A protein surface that mixes oily side chains with hydroxyl groups and lysines sets a binder two tasks: covering the nonpolar patches, and giving polar groups new partners for the water they lose. Here that surface belongs to an HPr family phosphocarrier protein from Paenibacillus, and the binder is a nanobody. Every structure and outcome below comes from computation, and none from experiment.

Target: MEKQFTIKNPQGIHARPAGAIMKKATEYANAQIMLEFNGRKVSAKSITGVLTLGMKAGDIITVSAEGDQAAEAIDAVGAVLETVLD

Starting nanobody: QVQLVESGGGLVQAGGTLKLSCAASGSISSLDEMAWYRQAPGKQRELVASITFNGITYYADSVKGRFTISKDNAENTLYLRMNSLKPEDTAVYYCKAILVRGPNLTDYWGQGTQVTVSS

Backbone model:
């Protein structure tokens, strides 16, 4: 199960947005949630992994999940990806 | 306020094994993520491996299959077991911890331990 989302943060996904992504993803304890970009796939629950993707404003990111509440997890994490954080 | 002290570096021949330790001054079970980075002379510091509070790991492609990150919450220590070492692994290795409180992240860094791999 997967969906695509567009990065809205003008500065891309740096440490603060990466932390927000991780915190949202960890609310879904029984789901594996992955972010994929440019052939790389990382856990949304790892701040360090998320930062390695180098996501910039306008990039299209695939969010996939397996396990309990996978559809809800995808939508929730995707919403954070499309959130602008100061 | 977490202090991190690395140890276990040294000189080793290519193909050898080292185990790095990173002792923390506080409980590591409260930290969101810990990681090892390395910096070779004239190069940028690069991620080697990371581990989340619940055990999710990530490895750089250059070390995957050779290095293993682990932690022991009872000993408040992060480990990096490095097998099949190559001269290209020569670097100062740094321990990092990440704490997330609300919207804010705090990074803690150790001072580093030198690993030298001879051919």
């Amino acid at each position: 199960m997967e969906k695509q989302f567009t990065i809205k943060n003008p500065q891309g996904i740096h440490a603060r947005p990466a932390g927000a992504i991780m915190k949202k993803a960890t609310e879904y304890a029984n789901a594996q949630i992955m972010l994929e970009f440019n052939g790389r796939k990382v856990s949304a629950k790892s701040i360090t992994g998320v930062l390695t993707l180098g996501m910039k404003a306008g990039d299209i990111i695939t969010v996939s999940a397996e396990g309990d509440q996978a559809a809800e997890a995808i939508d929730a994490v995707g919403a954070v990806l499309e959130t602008v954080l100061d | 306020q977490v202090q991190l002290v690395e140890s276990g570096g040294g000189l080793v021949q290519a193909g050898g094994t080292l185990k790095l330790s990173c002792a923390a001054s506080g409980s590591i079970s409260s930290l969101d993520e810990m990681a090892w980075y390395r910096q070779a002379p004239g190069k940028q510091r690069e991620l080697v491996a990371s581990i989340t509070f619940n055990g999710i790991t990530y490895y750089a492609d250059s070390v995957k299959g050779r290095f293993t990150i682990s932690k022991d919450n009872a000993e408040n220590t992060l480990y990096l077991r490095m097998n099949s070492l190559k001269p290209e692994d020569t670097a100062v290795y740094y321990c990092k911890a990440i704490l997330v409180r609300g919207p804010n992240l705090t990074d803690y860094w150790g001072q580093g331990t030198q690993v030298t791999v001879s051919s």

Numbering runs sequentially along each chain. Mutations are always in the nanobody, and each variant is built on and compared with the current lead, initially the starting design.

Relative to the start, P103V makes the nanobody an equivalent binder in the prediction. In CDR3, proline rests against the target's R16 and hydrogen bonds to it through the backbone. Valine keeps only the packing, which suggests the bond contributes little. The mutation is not kept.

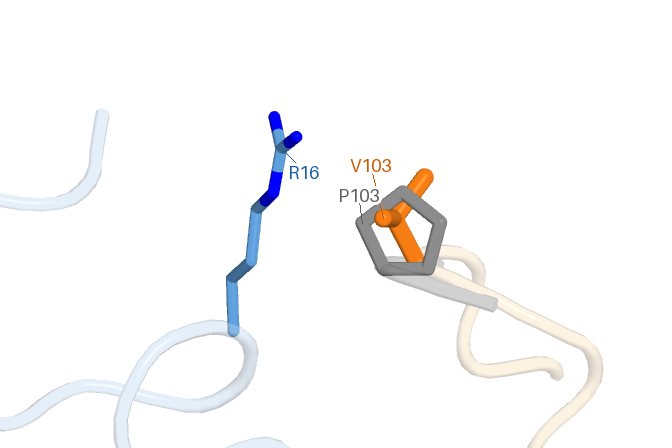
P103V near the target's R16, with the old side chain in gray, the new one in orange and target residues in blue. These views use one predicted model apiece and draw its polar contacts as dashes; the text follows the consensus of the predictions, so the two can differ.

Introducing S50N sharply decreases predicted affinity. This CDR2 serine sits against the target's T48, and with asparagine no reliable complex emerges. The longer amide may fit poorly in the serine's space.

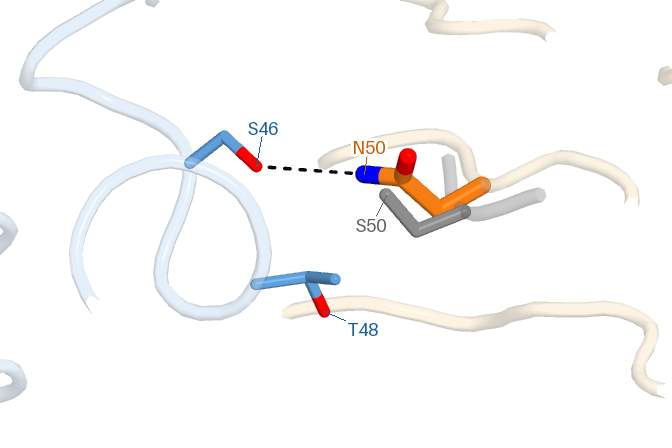
S50N beside the target's S46 and T48.

Together, Y58K+N104A severely impair modelled binding. Y58 in CDR2 hydrogen bonds to the target's R40 and lies against its V42 and T52, while N104 in CDR3 only grazes R16. The variant has no dependable pose. Lysine near an arginine could be unfavorable, but the two mutations cannot be separated.

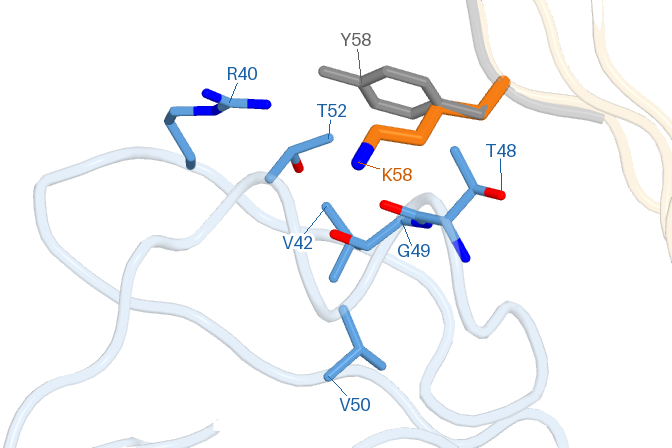
Y58K, overlaid on the earlier pose, with the target's R40, V42, T48 and T52.

The I56T variant's predicted affinity sinks far below the current lead's. This CDR2 isoleucine leans on the target's K45, whose long carbon chain offers nonpolar surface. Threonine, smaller and more polar, may cover too little, and the model cannot place the nanobody with confidence.

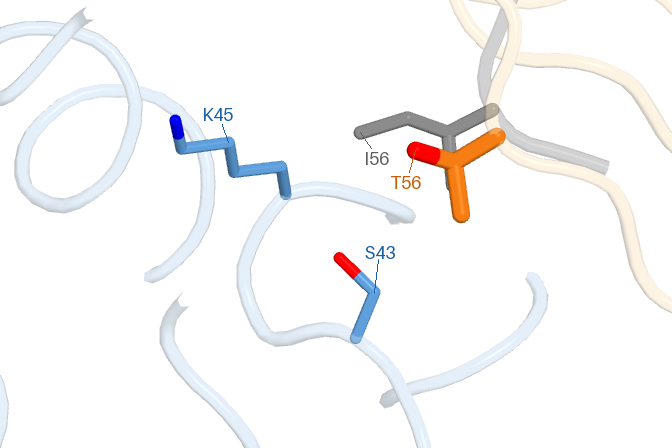
I56T near the target's S43 and K45.

The modelled interface after D32S+I56F is much less stable. D32 in CDR1 touches the target's M22 and forms a salt bridge with its K23. Serine cannot supply that charge, and phenylalanine reshapes the contact with K45. With the pose uncertain, either could be responsible.

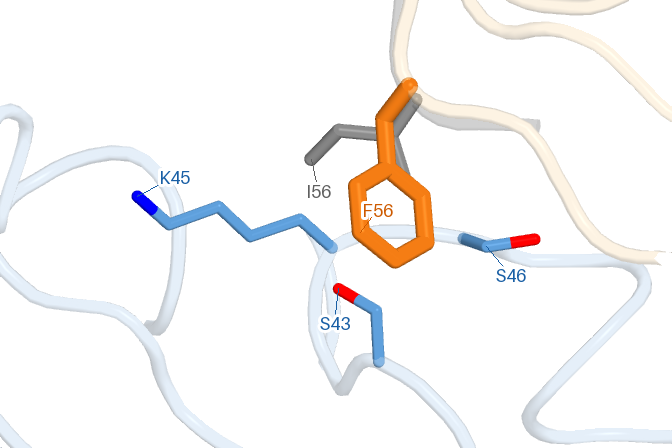
I56F with the target's S43, K45 and S46.

I56R+Y58F+P103A renders the nanobody far less sticky in the model, with no trustworthy pose. It puts positive charge by the target's K45, removes the hydroxyl at position 58 that could bond to the target's R40, and replaces the proline against R16. Charge repulsion is one possible cause among several.

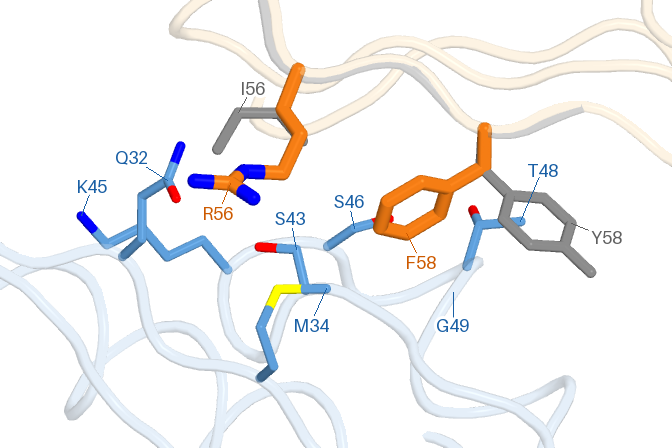
Y58F and I56R, overlaid on the earlier pose, with target residues including S43, K45, S46 and T48.

Relative to the current lead, N54D+Y58L makes a better predicted binder. Position 54 in CDR2 has no lasting target contact before or after. Leucine at 58 gives up tyrosine's contacts with the target's R40, V42 and T52 and settles against T48. A compact nonpolar group may suit that threonine's methyl, though the added negative charge could also help near a lysine-bearing surface. This variant becomes the current lead.

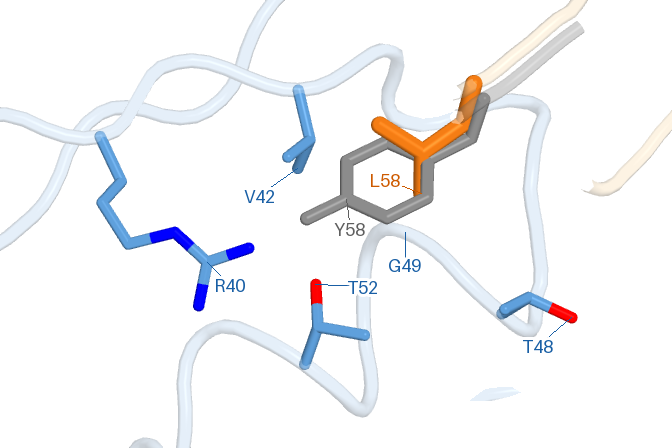
Y58L among the target's R40, V42, T48, G49 and T52.

Introducing E33D+S50W+I98L greatly decreases computed affinity and leaves the binding mode unresolved. E33 in CDR1 hydrogen bonds to the target's S46 and T48 and to the backbone of I47 and T48. S50 also touches T48, and I98 in CDR3 touches I47. All three changes disturb one short target segment, so none can be singled out.

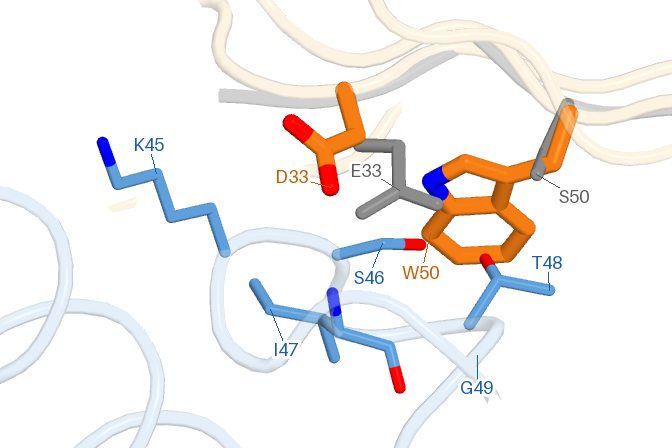
E33D and S50W, overlaid on the earlier pose, with the target's K45 through G49.

In this background, S50G+L58F strongly impairs predicted binding. Glycine loses serine's contact with the target's T48, while phenylalanine keeps leucine's T48 contact and adds S46. The ring may be a poor fit, or the missing serine may leave a gap.

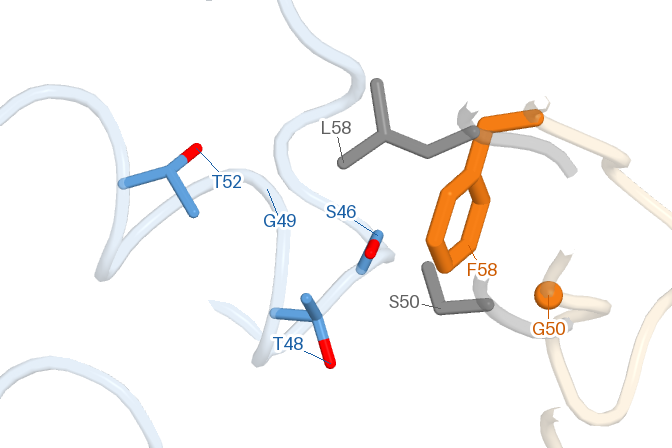
L58F and S50G with the target's S46, T48, G49 and T52.

The L105G variant's expected affinity falls well below the current lead's, and no convincing pose remains. This CDR3 leucine covers the target's nonpolar A15 and I47. Glycine removes that cover and adds flexibility, both plausible costs.

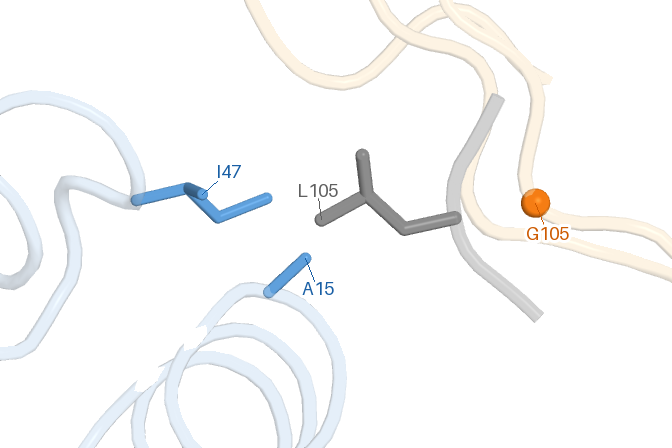
L105G, overlaid on the earlier pose, with the target's A15 and I47.

The modelled interface after P103L is about as stable as before. In this lead, proline only brushes the target's R16, whereas leucine rests on both R16 and L85. The extra contact brings no evident gain, and proline stays.

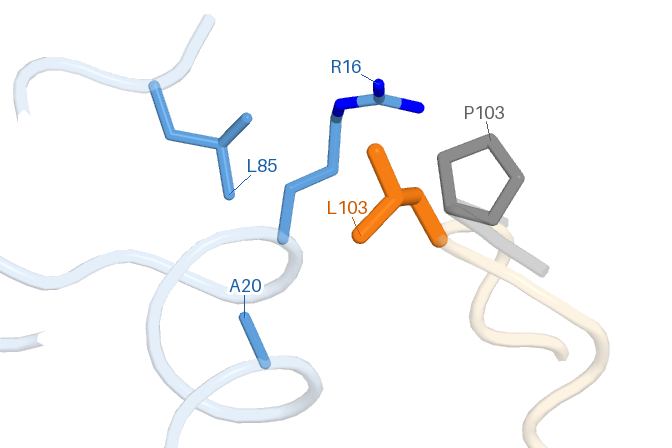
P103L near the target's R16, A20 and L85.

E33L+P103E+L105M renders the nanobody much less sticky by prediction, without a settled pose. Leucine cannot make E33's hydrogen bonds to the target's S46, I47 and T48, a likely cost. However, the variant also puts an acid near the target's R16 and alters the packing on A15 and I47.

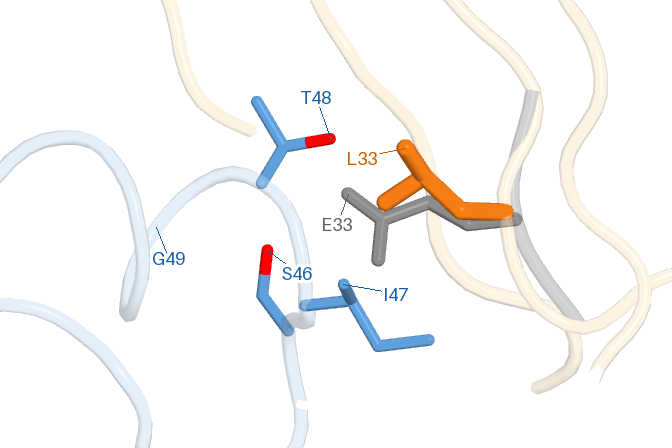
E33L, overlaid on the earlier pose, with the target's S46 through G49.

Compared with the current lead, I56Y is predicted to make a better binder. Isoleucine here touches the target's S43 and K45. Tyrosine instead spreads over V42, S43 and S46 and hydrogen bonds to the S43 backbone, while the nanobody's F53 gains contact with the target's T26. A broad ring with a polar tip seems to suit this strand edge. The mutation joins the lead.

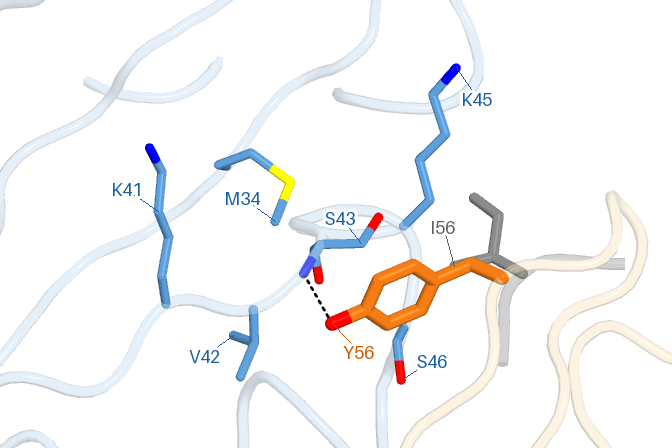
I56Y with target residues including V42, S43, K45 and S46.

Introducing D32Y leaves predicted affinity essentially unchanged. Tyrosine forfeits the salt bridge to the target's K23 but keeps M22, adds T26, K45 and I47, and bonds to the K45 backbone. The nanobody's G102 gains a backbone hydrogen bond to K23, while its F53, Y56 and V100 lose touch with the target's T26, V42 and K23, respectively. Gains and losses may cancel, and the lead stays as it is.

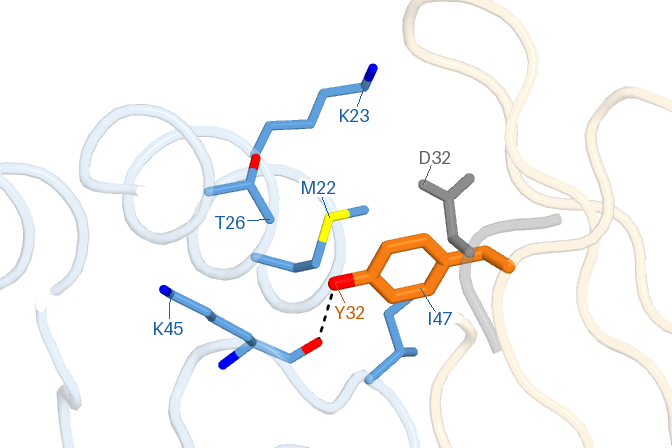
D32Y among the target's M22, K23, T26, K45 and I47.

Placed in this lead, S50K badly impairs modelled binding. Lysine trades serine's packing for hydrogen bonds to the target's S46 and T48, and the nanobody's D54 gains a salt bridge to the target's K45. Yet packing is lost between E33 and the target's S46, framework L47 and its T48, and F53 and its T26. The long side chain probably disrupts a close fit, outweighing the new bonds.

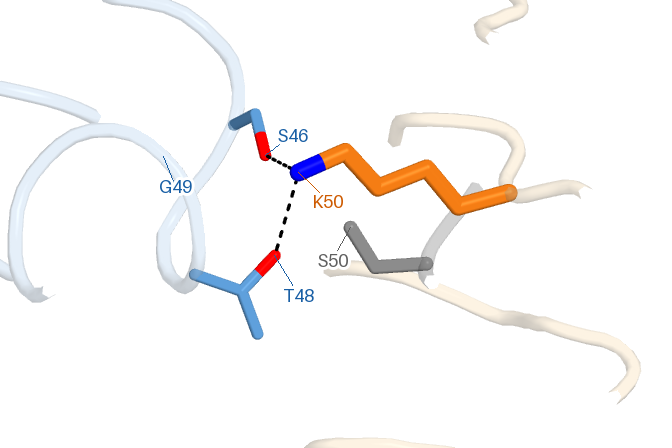
S50K beside the target's S46, T48 and G49.

The D32Y+Y56I+L99R variant's predicted affinity rises above the current lead's. Y32 replaces the salt bridge with packing on the target's M22, K45 and I47 and a bond to the K45 backbone. Restored I56 leaves V42, S43 and S46 for K45, and position 99 in CDR3 has no persistent contact as either residue. The nanobody's G102 again bonds to the target's K23 and L105 adds G19, while F53 loses T26 and V100 loses K23. Since D32Y alone was neutral, Y32 may work better alongside I56, or R99 may act indirectly. All three mutations carry forward.

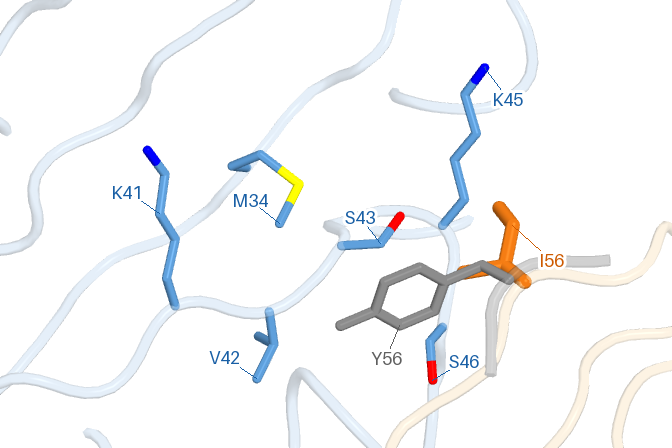
Y56I with target residues including V42, S43, K45 and S46.

The interface after E33D is predicted to be far less stable. Aspartate keeps the hydrogen bonds to the target's S46, I47 and T48, but loses glutamate's packing on S46 and T48, and the pose shifts. Being one carbon shorter, it may reach those partners only by pulling the nanobody out of position.

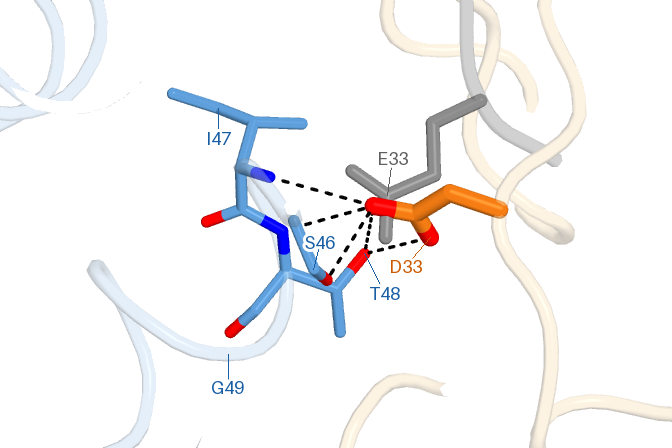
E33D with the target's S46, I47, T48 and G49.

Y32H renders the nanobody less sticky in the model. Histidine retains contact with the target's M22 and I47 and the bond to the K45 backbone, but no longer lies against K45. The smaller, more polar ring likely covers this patch less well, so tyrosine stays.

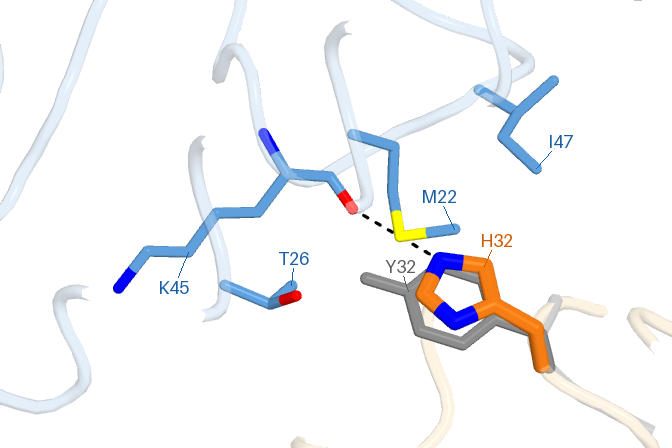
Y32H near the target's M22, T26, K45 and I47.

Relative to the current lead, P103L makes an equivalent predicted binder. Proline now just skims the target's K23, and leucine skims R16 and K23. Such light contact fits a tolerant position at the rim, and proline is retained.

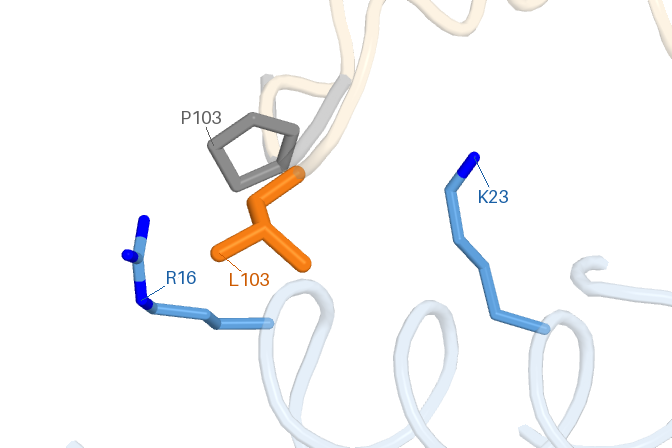
P103L near the target's R16 and K23.

The best design overall carries D32Y+N54D+Y58L+L99R. It has a confidently modelled interface and is predicted to bind far better than the start.

Final nanobody: QVQLVESGGGLVQAGGTLKLSCAASGSISSLYEMAWYRQAPGKQRELVASITFDGITLYADSVKGRFTISKDNAENTLYLRMNSLKPEDTAVYYCKAIRVRGPNLTDYWGQGTQVTVSS

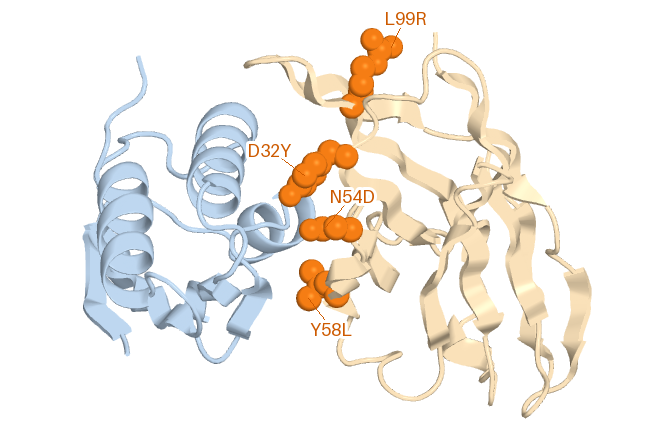
The final complex, with the target in pale blue, the nanobody in pale orange and side chains that differ from the start as orange spheres.

The predictions favor a binder built around the target's S46, I47 and T48. Glutamate at nanobody position 33 supplies hydrogen bonds at the right reach, and serine at 50 fits closely against T48, supported by the nanobody's L47 and T52. Around this polar center they favor nonpolar cover: L105 over the target's A15, G19 and I47, I98 on its I47, and V100 on its M22.

At position 32, tyrosine is preferred to histidine for spanning the target's M22, K45 and I47. Position 56 suits isoleucine or tyrosine, depending on the background. Leucine at 58, finally resting on the target's V42, belongs to the favored set, though its contribution is never isolated, nor are those of D54 and R99. Position 103 tolerates proline, valine or leucine.

The predictions argue against shortening E33, enlarging S50, putting threonine at 56 or stripping the side chain from L105. They also warn against trading a close fit for extra hydrogen bonds.